Researcher: The target is a TetR family transcriptional regulatory protein from Gammaproteobacteria.

Target sequence: MSWPATQRAATRQRILESAARLFALEGFERVSIEAITREAGLTRGAFYHHFSSKTELYGEAIQVAARQGGQLLEQAGAGGLRRLVESYLCMEHRDGGRMCCPLAFLATDAARQDAAIRGSYTRTFEAFVARLEAGMPATATGARLRALQVAVGMIGGLALARAVDDAELAEEILAACQTGCLSLLE

Starting minibinder: SIADFFDDEADEIVKEAKDGSAAGRFAANLFFQLLVFLMLVVAEDNGDDNDEETASFVSTFRR

Modelled complex:
């Protein structure tokens, strides 16, 4: 392996990671190639040595996130699913100490959108349910029904906890949904 | 497997985003943000993972 090939791959990875971070924070449309190259410590010209377009880079960021995220979730097993429920239905998530799950954030807004936008929400929701379903005990009957109930409890619980202004009520909502969701994982 | 499901969904999402439609980009943003959220939650549970590539990629989103 030549020294230039190793250096090129490392530079390409820096661009990918910088872009992935900015895309997650600001969304595809608001992120410029200039912002990505500044974040990565590179010039605009250097960007084009590695990627033909911002769209190509975004596609690769999505694919890498899906592969690595999917592998992490698969390795986590049943313990990871309980951890996910607990970390989802918590005051830190309600209060914005962590990025808000987009499924909860957009749930009612999606209903007011055109068919293509609603379709996109649907497919993303199905991916979330598929993760929950895959984590159900092998002996569980009604794994899909349970996964749907857990998804509704997580998304609805967070959305309602965020909507109310009474912190004690919000905490009660999250705890109730957490208890119900964890019971469904048994 | 869940990894295969996410790979297949990512392929469809990327295809839609490359078409340049507002709906395709909305789908891509939503799916990507869900993936990032899930990685952040699960990676903390996995603790001291020796897979340096995965740890580096996930750490990108914590800053």
């Amino acid at each position: 392996m030549s020294w230039p090939a190793t250096q090129r791959a490392a530079t390409r990875q820096r661009i990918l990671e910088s872009a992935a971070r900015l895309f997650a924070l600001e969304g595809f449309e608001r992120v410029s190639i200039e912002a990505i190259t500044r974040e990565a410590g590179l010039t605009r010209g250097a960007f084009y040595h590695h990627f033909s377009s911002k769209t190509e880079l975004y596609g690769e960021a999505i694919q890498v996130a899906a592969r690595q995220g999917g592998q992490l979730l698969e390795q986590a097993g049943a313990g990871g699913l309980r951890r996910l429920v607990e970390s989802y239905l918590c005051m830190e998530h309600r209060d914005g100490g962590r990025m808000c799950c987009p499924l909860a954030f957009l749930a009612t807004d999606a209903a007011r959108q055109d068919a293509a936008i609603r379709g996109s929400y649907t497919r993303t929701f199905e991916a979330f349910v598929a993760r929950l379903e895959a984590g159900m005990p092998a002996t569980a009957t009604g794994a899909r029904l349970r996964a749907l109930q857990v998804a509704v409890g997580m998304i609805g619980g967070l959305a309602l906890a965020r909507a109310v202004d009474d912190a004690e009520l919000a905490e009660e909502i999250l705890a109730a949904c957490q208890t119900g969701c964890l019971s469904l994982l048994e | 497997s869940i990894a295969d499901f996410f790979d297949d969904e990512a392929d469809e999402i990327v295809k839609e985003a490359k078409d340049g439609s507002a709906a395709g980009r909305f789908a891509a943003n939503l799916f990507f943000q869900l993936l990032v959220f899930l990685m952040l939650v699960v990676a903390e549970d996995n603790g001291d993972d020796n897979d340096e590539e995965t740890a580096s990629f996930v750490s990108t989103f914590r800053r």

Modeller: All structures and binding effects discussed here are computed predictions, not measurements.

Researcher: The first design is Phe57→Ile/Thr60→Tyr, in the binder's third helix. Phe57 rests on target Ala20, Val64, Ala65 and Gln68, and Thr60 on target Glu17 and Arg21. Does the pair reduce affinity?

Modeller: Yes, it reduces predicted affinity, so the starting binder remains our reference, the best design so far. The variant cannot be placed reliably on the target, leaving no contacts to explain the loss.

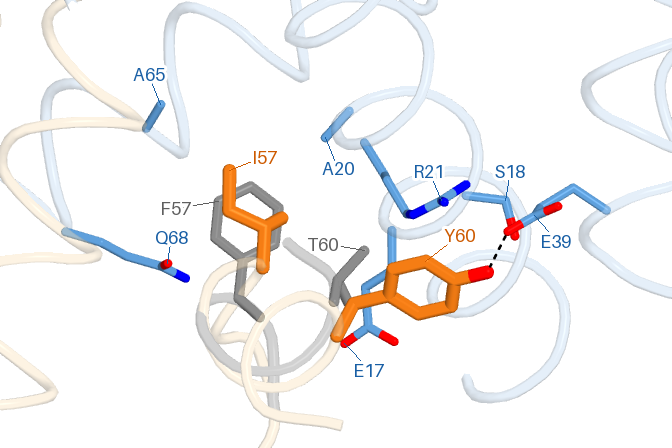
Phe57→Ile/Thr60→Tyr near target Glu17, Ala20, Arg21 and Gln68, with old side chains gray, new ones orange and target residues blue. Here and below, any dashes link polar atoms that lie close in one sampled model; some don't hold up in repeat predictions, and the text doesn't count them.

Researcher: Is Ile2→Phe/Ala43→Glu an upgrade? In helix 1, Ile2 meets target Glu74, Arg131 and Ala134; in helix 2, Ala43 only grazes target Leu72.

Modeller: No, more of a predicted sidegrade, and the reference stays. Phe2 lies against target Leu73, Ala130, Arg131 and Ala134, while Glu43 hardly engages. The ring seems to trade one adequate packing arrangement for another.

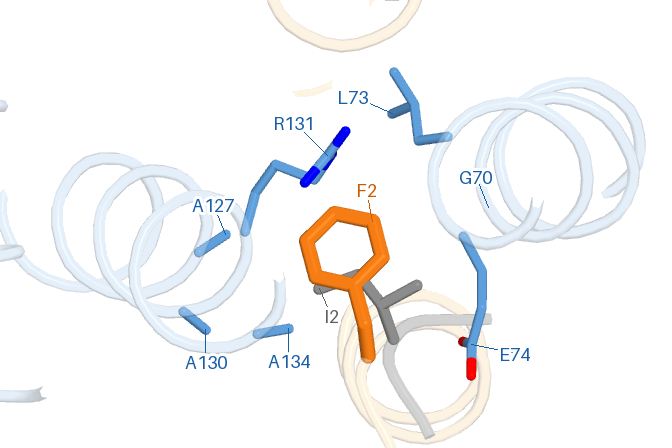
Ile2→Phe beside target Leu73, Glu74, Ala130, Arg131 and Ala134.

Researcher: Explain briefly how Asn29→Asp/Gln33→Arg changes binding. In helix 2, Asn29 touches target Gly27 and hydrogen-bonds to target Tyr58 and the Phe28 backbone. Gln33 bonds to the target's Ala24 backbone and touches its Pro102.

Modeller: It boosts predicted binding, and both edits enter the reference. Those contacts all persist, and Arg33 adds packing against target Ala24. Arginine's longer chain may fill the space better, and charged aspartate may accept stronger hydrogen bonds, but their contributions cannot be separated.

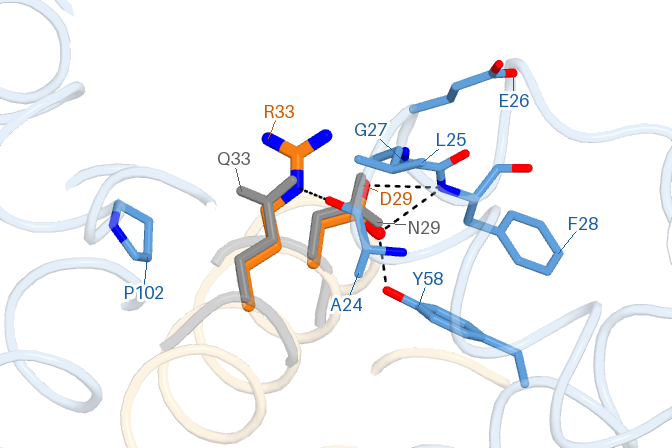
Asn29→Asp/Gln33→Arg with target Ala24, Gly27, Phe28, Tyr58 and Pro102.

Researcher: Further along helix 2, Phe37 sits against target Tyr88, His93 and Cys101, and Asp45 forms a salt bridge with target Arg83. How would Phe37→Trp/Asp45→Asn change engagement?

Modeller: Modelled engagement is about unchanged, so neither edit is kept. Trp37 contacts target Leu84, Tyr88 and His93, and Asn45 still touches target Arg83 without the charge pairing. Either both changes are tolerated or their effects cancel.

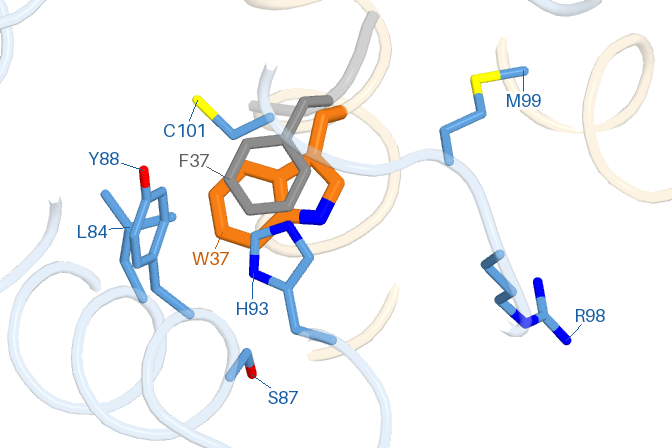
Phe37→Trp among target Leu84, Tyr88, His93 and Cys101.

Researcher: What does Asp7→Glu/Asp19→Ser do to affinity? Both are in helix 1, where Asp7 skims target Ala66 and Arg67, and Asp19 makes no lasting contact.

Modeller: It raises predicted affinity, and both edits carry forward. Glu7 now rests against target Arg67, plausibly because an extra methylene extends its reach toward that positive side chain. Ser19 still has no steady partner, though an indirect benefit from removing its charge remains possible.

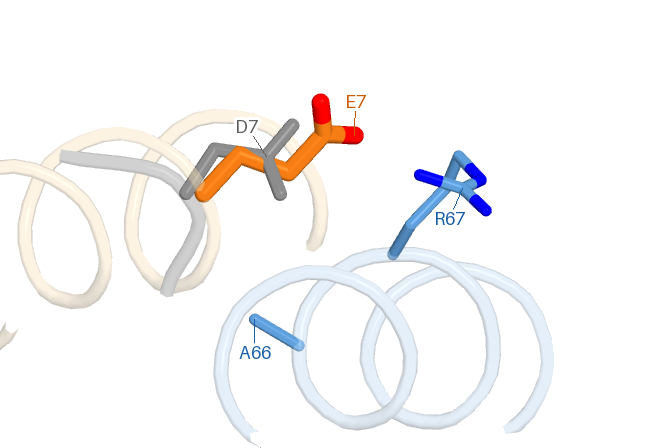
Asp7→Glu next to target Ala66 and Arg67.

Researcher: Binder Glu16 forms a salt bridge with target Arg123, while Phe32, in helix 2, nestles among target Ala20, Phe23, Ala24, Ala61, Ile62 and Ala65. With Glu16→Asp/Phe32→Met, would binding suffer?

Modeller: Yes, predicted binding suffers badly, and the reference stands. Asp16 keeps the bridge, but Met32 loses target Phe23, and binder Met39 loses target Ala65 and Gln68. This hydrophobic pocket probably prefers a rigid ring to a flexible chain, although the shorter acid may also cost something.

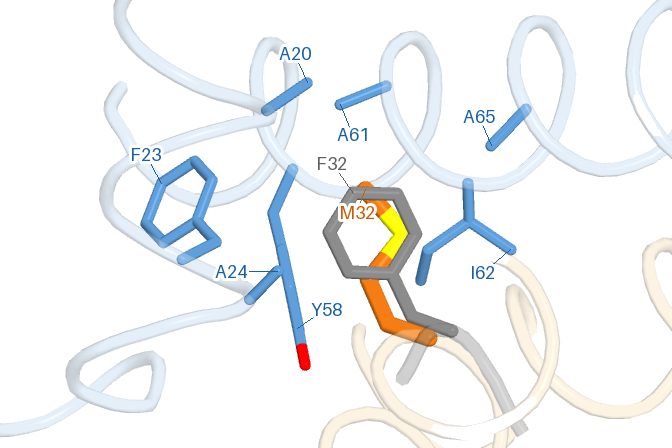
Phe32→Met among target Ala20, Phe23, Ala24, Ile62 and Ala65.

Researcher: Does Val14→Ile/Phe31→Leu reduce affinity? Val14, in helix 1, contacts target Gly59, Ile62 and Gln63, and Phe31 meets the same Ile62 from helix 2.

Modeller: Yes, computed affinity falls, so the pair is dropped. Ile14 keeps valine's partners, but Leu31 only brushes target Ile62 and Thr124, and binder Ile13 also loses that isoleucine. Adding bulk on one helix while removing it from the other may unsettle their shared packing.

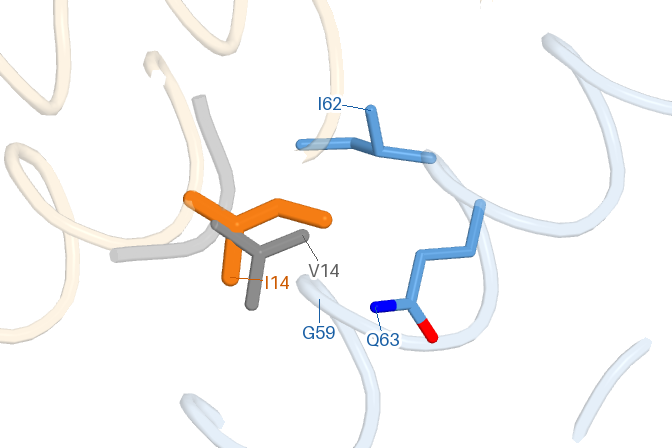
Val14→Ile against target Gly59, Ile62 and Gln63.

Researcher: Is Ser1→Ala/Phe61→Ile an upgrade? The binder's terminal Ser1 scarcely reaches target Glu74, whereas Phe61, in helix 3, covers target Ala20, Arg21, Ala24 and Met99.

Modeller: No, a large predicted downgrade, and it is discarded. Ala1 remains peripheral, while Ile61 retains only target Arg21, and binder Thr54 and Phe57 lose contacts too. The likeliest reading is that the broad ring helps seat the whole third helix.

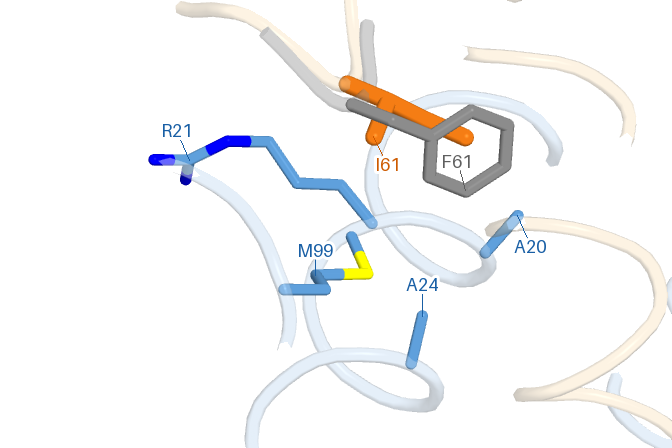
Phe61→Ile with target Ala20, Arg21, Ala24 and Met99.

Researcher: Explain how Ala17→Leu/Phe37→Tyr changes binding. Ala17, late in helix 1, just grazes target Thr55, and Phe37 contacts target Tyr88, His93 and Cys101.

Modeller: It boosts predicted binding greatly, making this the new reference. Leu17 reaches target Phe28, Thr55 and Tyr58, apparently covering a largely hydrophobic patch that alanine is too short to fill. Tyr37 preserves the ring's contacts and adds a hydrogen bond to target His93. Either edit, or both, could supply the gain.

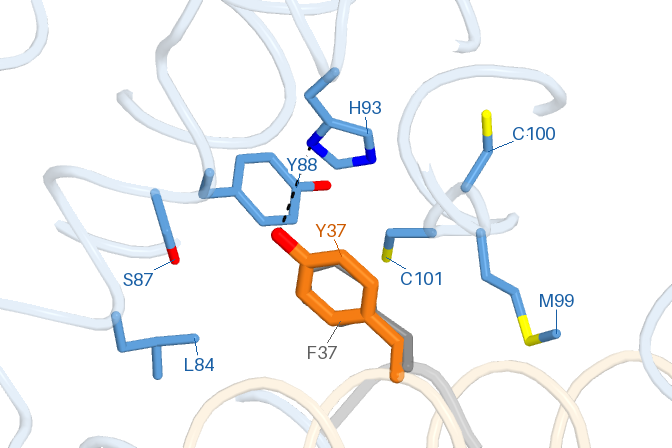
Phe37→Tyr beside target Tyr88, His93 and Cys101.

Researcher: How would Glu16→Gln/Ala28→Phe change engagement? Glu16 pairs with target Arg123, and Ala28, in helix 2, lies against target Tyr58 and makes a backbone hydrogen bond to it.

Modeller: It weakens modelled engagement, so the reference holds. Neutral Gln16 gives up the salt bridge. The binder's new Phe28 touches target Phe23, Phe28, Tyr58 and Ile62 but loses the backbone bond. The extra packing apparently fails to repay the lost polar interactions.

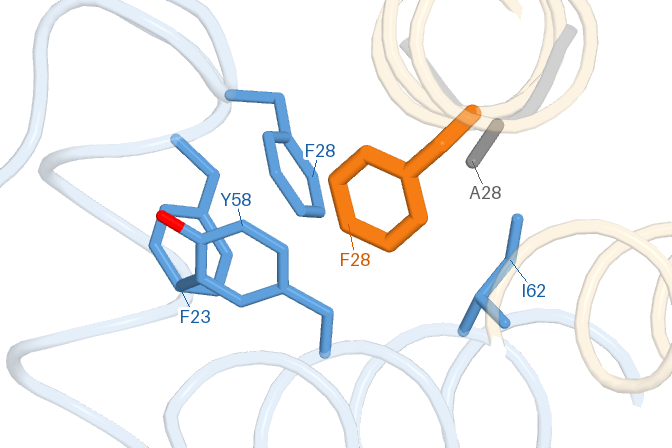
Binder Ala28→Phe among target Phe23, Phe28, Tyr58 and Ile62.

Researcher: What does Leu17→Phe/Ala28→Val do to affinity? Leu17 covers target Phe28, Thr55 and Tyr58, and binder Ala28 has its bond to that tyrosine.

Modeller: It reduces expected affinity, and neither edit stays. Phe17 has the same partners as leucine, while Val28 touches target Tyr58 and Ile62 without the backbone bond. Both larger replacements for Ala28 lose that bond, suggesting that a small residue lets the helix approach closely, though neither is tested alone.

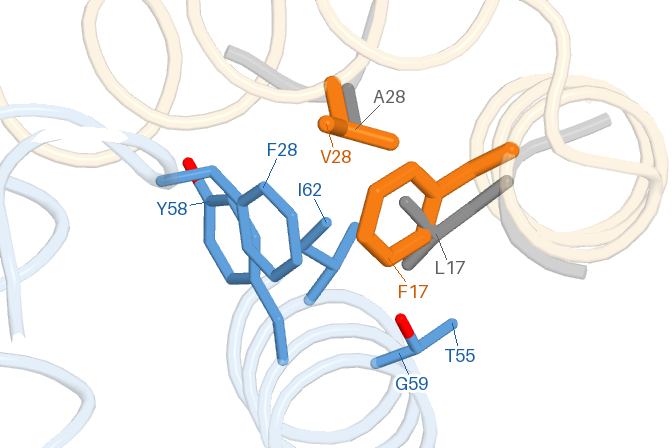
Leu17→Phe/Ala28→Val near target Phe28, Thr55, Tyr58 and Ile62.

Researcher: With Ala3→Ser/Leu17→Ser, would binding suffer? Ala3 touches target Gly70 and Glu74, with a backbone bond to the latter, and Leu17 occupies the target's Phe28, Thr55 and Tyr58 patch.

Modeller: Yes, binding is predicted to suffer, leaving the reference in place. Ser3 keeps the bond but loses packing against target Glu74. Ser17 merely brushes target Thr55. That fits a need for hydrophobic bulk at binder position 17, although Ser3 may share the blame.

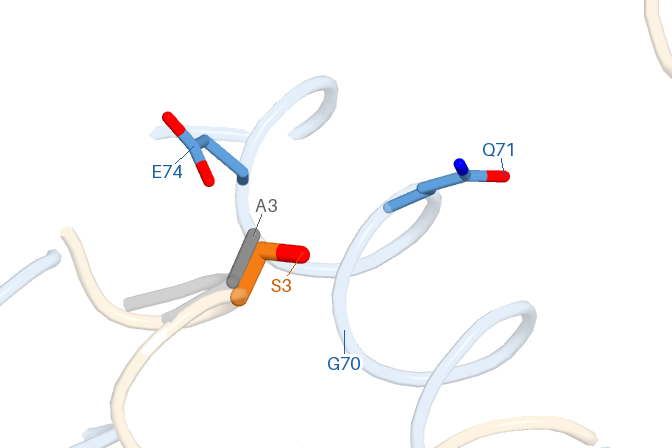
Ala3→Ser beside target Gly70, Gln71 and Glu74.

Researcher: Does Phe57→Met/Arg63→Ile reduce affinity? Phe57 now rests on target Val64, Ala65 and Gln68, and the binder's terminal Arg63 bonds through its backbone to target Arg21.

Modeller: No, predicted affinity stays about level, and the edits are not adopted. Met57 only skims target Gln68 and Leu72, and Ile63 target Arg21 and Leu25. These thinner contacts do not explain the tolerance, though new ones along helix 2 might compensate.

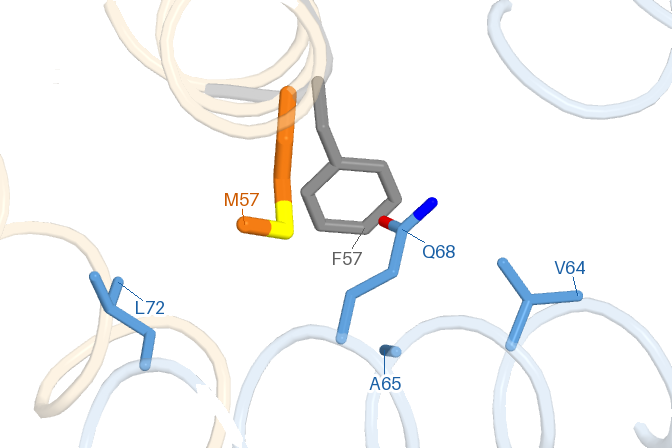
Phe57→Met near target Val64, Ala65, Gln68 and Leu72.

Researcher: Is Phe26→Trp/Tyr37→Gln an upgrade? Early in helix 2, Phe26 contacts target Leu106, Ile117 and Ser120. Tyr37 lies against target Tyr88, His93 and Cys101, bonding to the histidine.

Modeller: No, a predicted downgrade, so it is set aside. Trp26 exchanges target Ser120 for Ala110. Gln37 bonds to target His93 and the Met99 backbone but loses target Tyr88, which phenylalanine, tryptophan and tyrosine all reach. Hydrogen bonds may be no substitute for a ring here, though the bulkier Trp26 could also hurt.

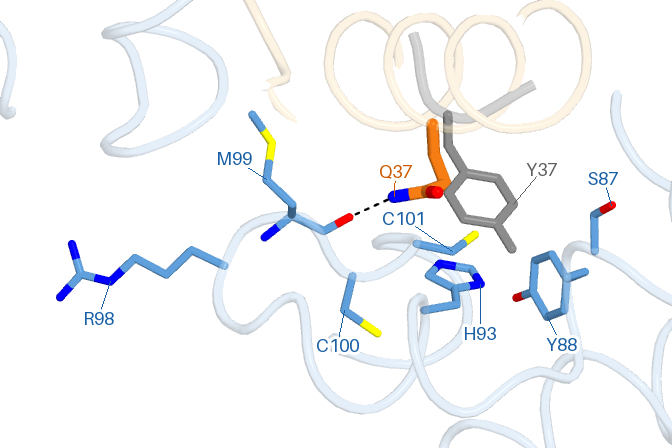
Tyr37→Gln with target Tyr88, His93, Met99 and Cys101.

Researcher: Explain how Asp11→Glu/Asp29→Arg changes binding. In helix 1, Asp11 hydrogen-bonds to target Gln63. Asp29 sits on target Gly27 and Phe28, bonding to the latter's backbone and to target Tyr58.

Modeller: It erodes computed binding severely, and the reference is unchanged. Glu11 loses its bond, and Arg29 has only a backbone bond to target Tyr58. Nearby, binder Ala28 and Arg33 lose their hydrogen bonds as well. A long, positive donor probably disrupts a network suited to a short acceptor such as aspartate or asparagine.

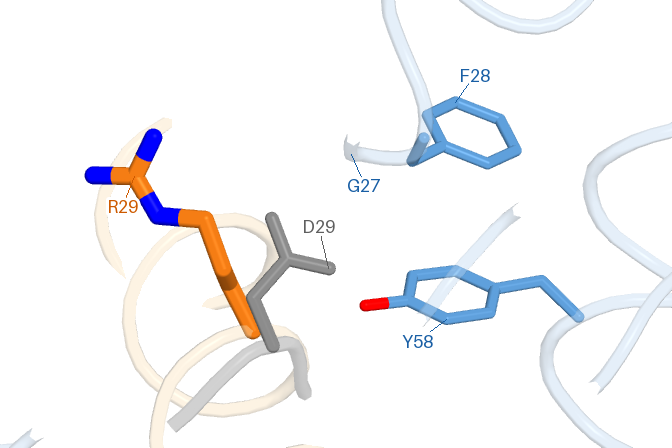
Asp29→Arg beside target Gly27, Phe28 and Tyr58.

Researcher: How would Leu40→Asp/Glu53→His change engagement? Leu40, in helix 2, touches target Met99. Glu53, in helix 3, forms a salt bridge with target Arg67 and a hydrogen bond with target Gln68.

Modeller: It weakens predicted engagement, so neither is retained. Asp40 swaps its hydrophobic contact for a salt bridge with target Arg98, while His53 finds no stable partner. One new charge pair seems too little to replace what both positions give up.

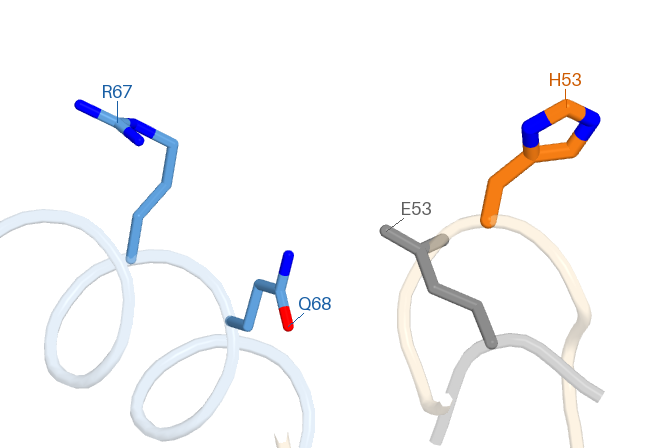
Glu53→His near target Arg67 and Gln68.

Researcher: What does Phe32→Ile/Arg33→Val do to affinity? Phe32 fills the pocket of target Ala20, Phe23, Ala24, Tyr58, Ala61, Ile62 and Ala65. Arg33 touches target Ala24 and Pro102, bonding to the alanine's backbone.

Modeller: It reduces modelled affinity, and the reference stays. Ile32 reaches only target Ala24, Tyr58 and Ile62. Val33 keeps the packing, but its side chain cannot donate a hydrogen bond. An underfilled pocket and the missing bond are both plausible causes.

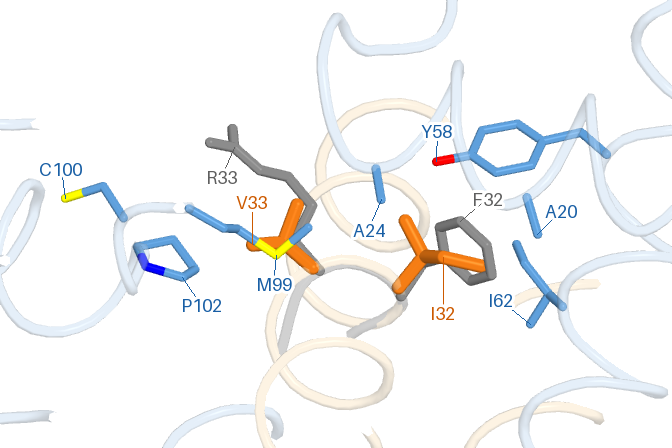
Phe32→Ile/Arg33→Val among target Ala20, Ala24, Tyr58, Ile62 and Pro102.

Researcher: Which design is best overall?

Modeller: The one carrying Asp7→Glu/Ala17→Leu/Asp19→Ser/Asn29→Asp/Gln33→Arg/Phe37→Tyr. It is predicted to bind far better than the start, with a confidently modelled interface.

Final sequence: SIADFFEDEADEIVKELKSGSAAGRFAADLFFRLLVYLMLVVAEDNGDDNDEETASFVSTFRR

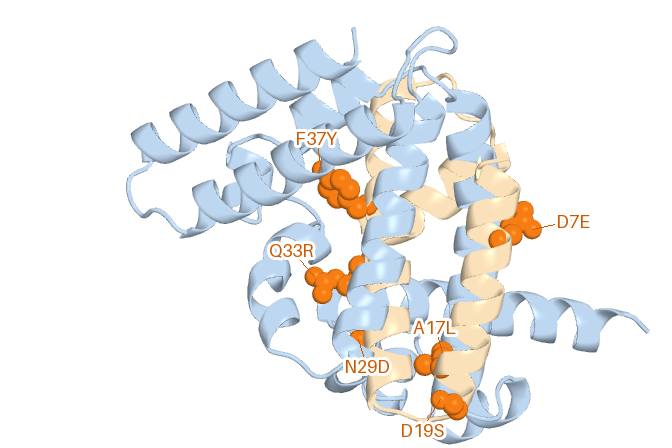
The whole final complex, with the target pale blue, the binder pale orange and side chains that differ from the start as orange spheres.

Researcher: What does this target want from a binder?

Modeller: Because the edits come in pairs, each preference is an inference. Along the binder's second helix, which carries much of the interface, the predictions favor small Ala28, a short hydrogen-bond acceptor at 29, phenylalanines at 31 and 32, a long donor such as Arg33, and an aromatic at 37, with tyrosine able to bond to target His93. On the flanking helices, they favor Leu17 against target Phe28 and Tyr58, and Phe61 as an anchor, supported by glutamates at 7 and 53 facing target Arg67 and at 16 facing target Arg123.

Binder positions 2, 43, 45 and 63 look more forgiving. The predictions argue against removing the rings at 32, 37 or 61, enlarging 28, placing arginine at 29, or making 17 small and polar.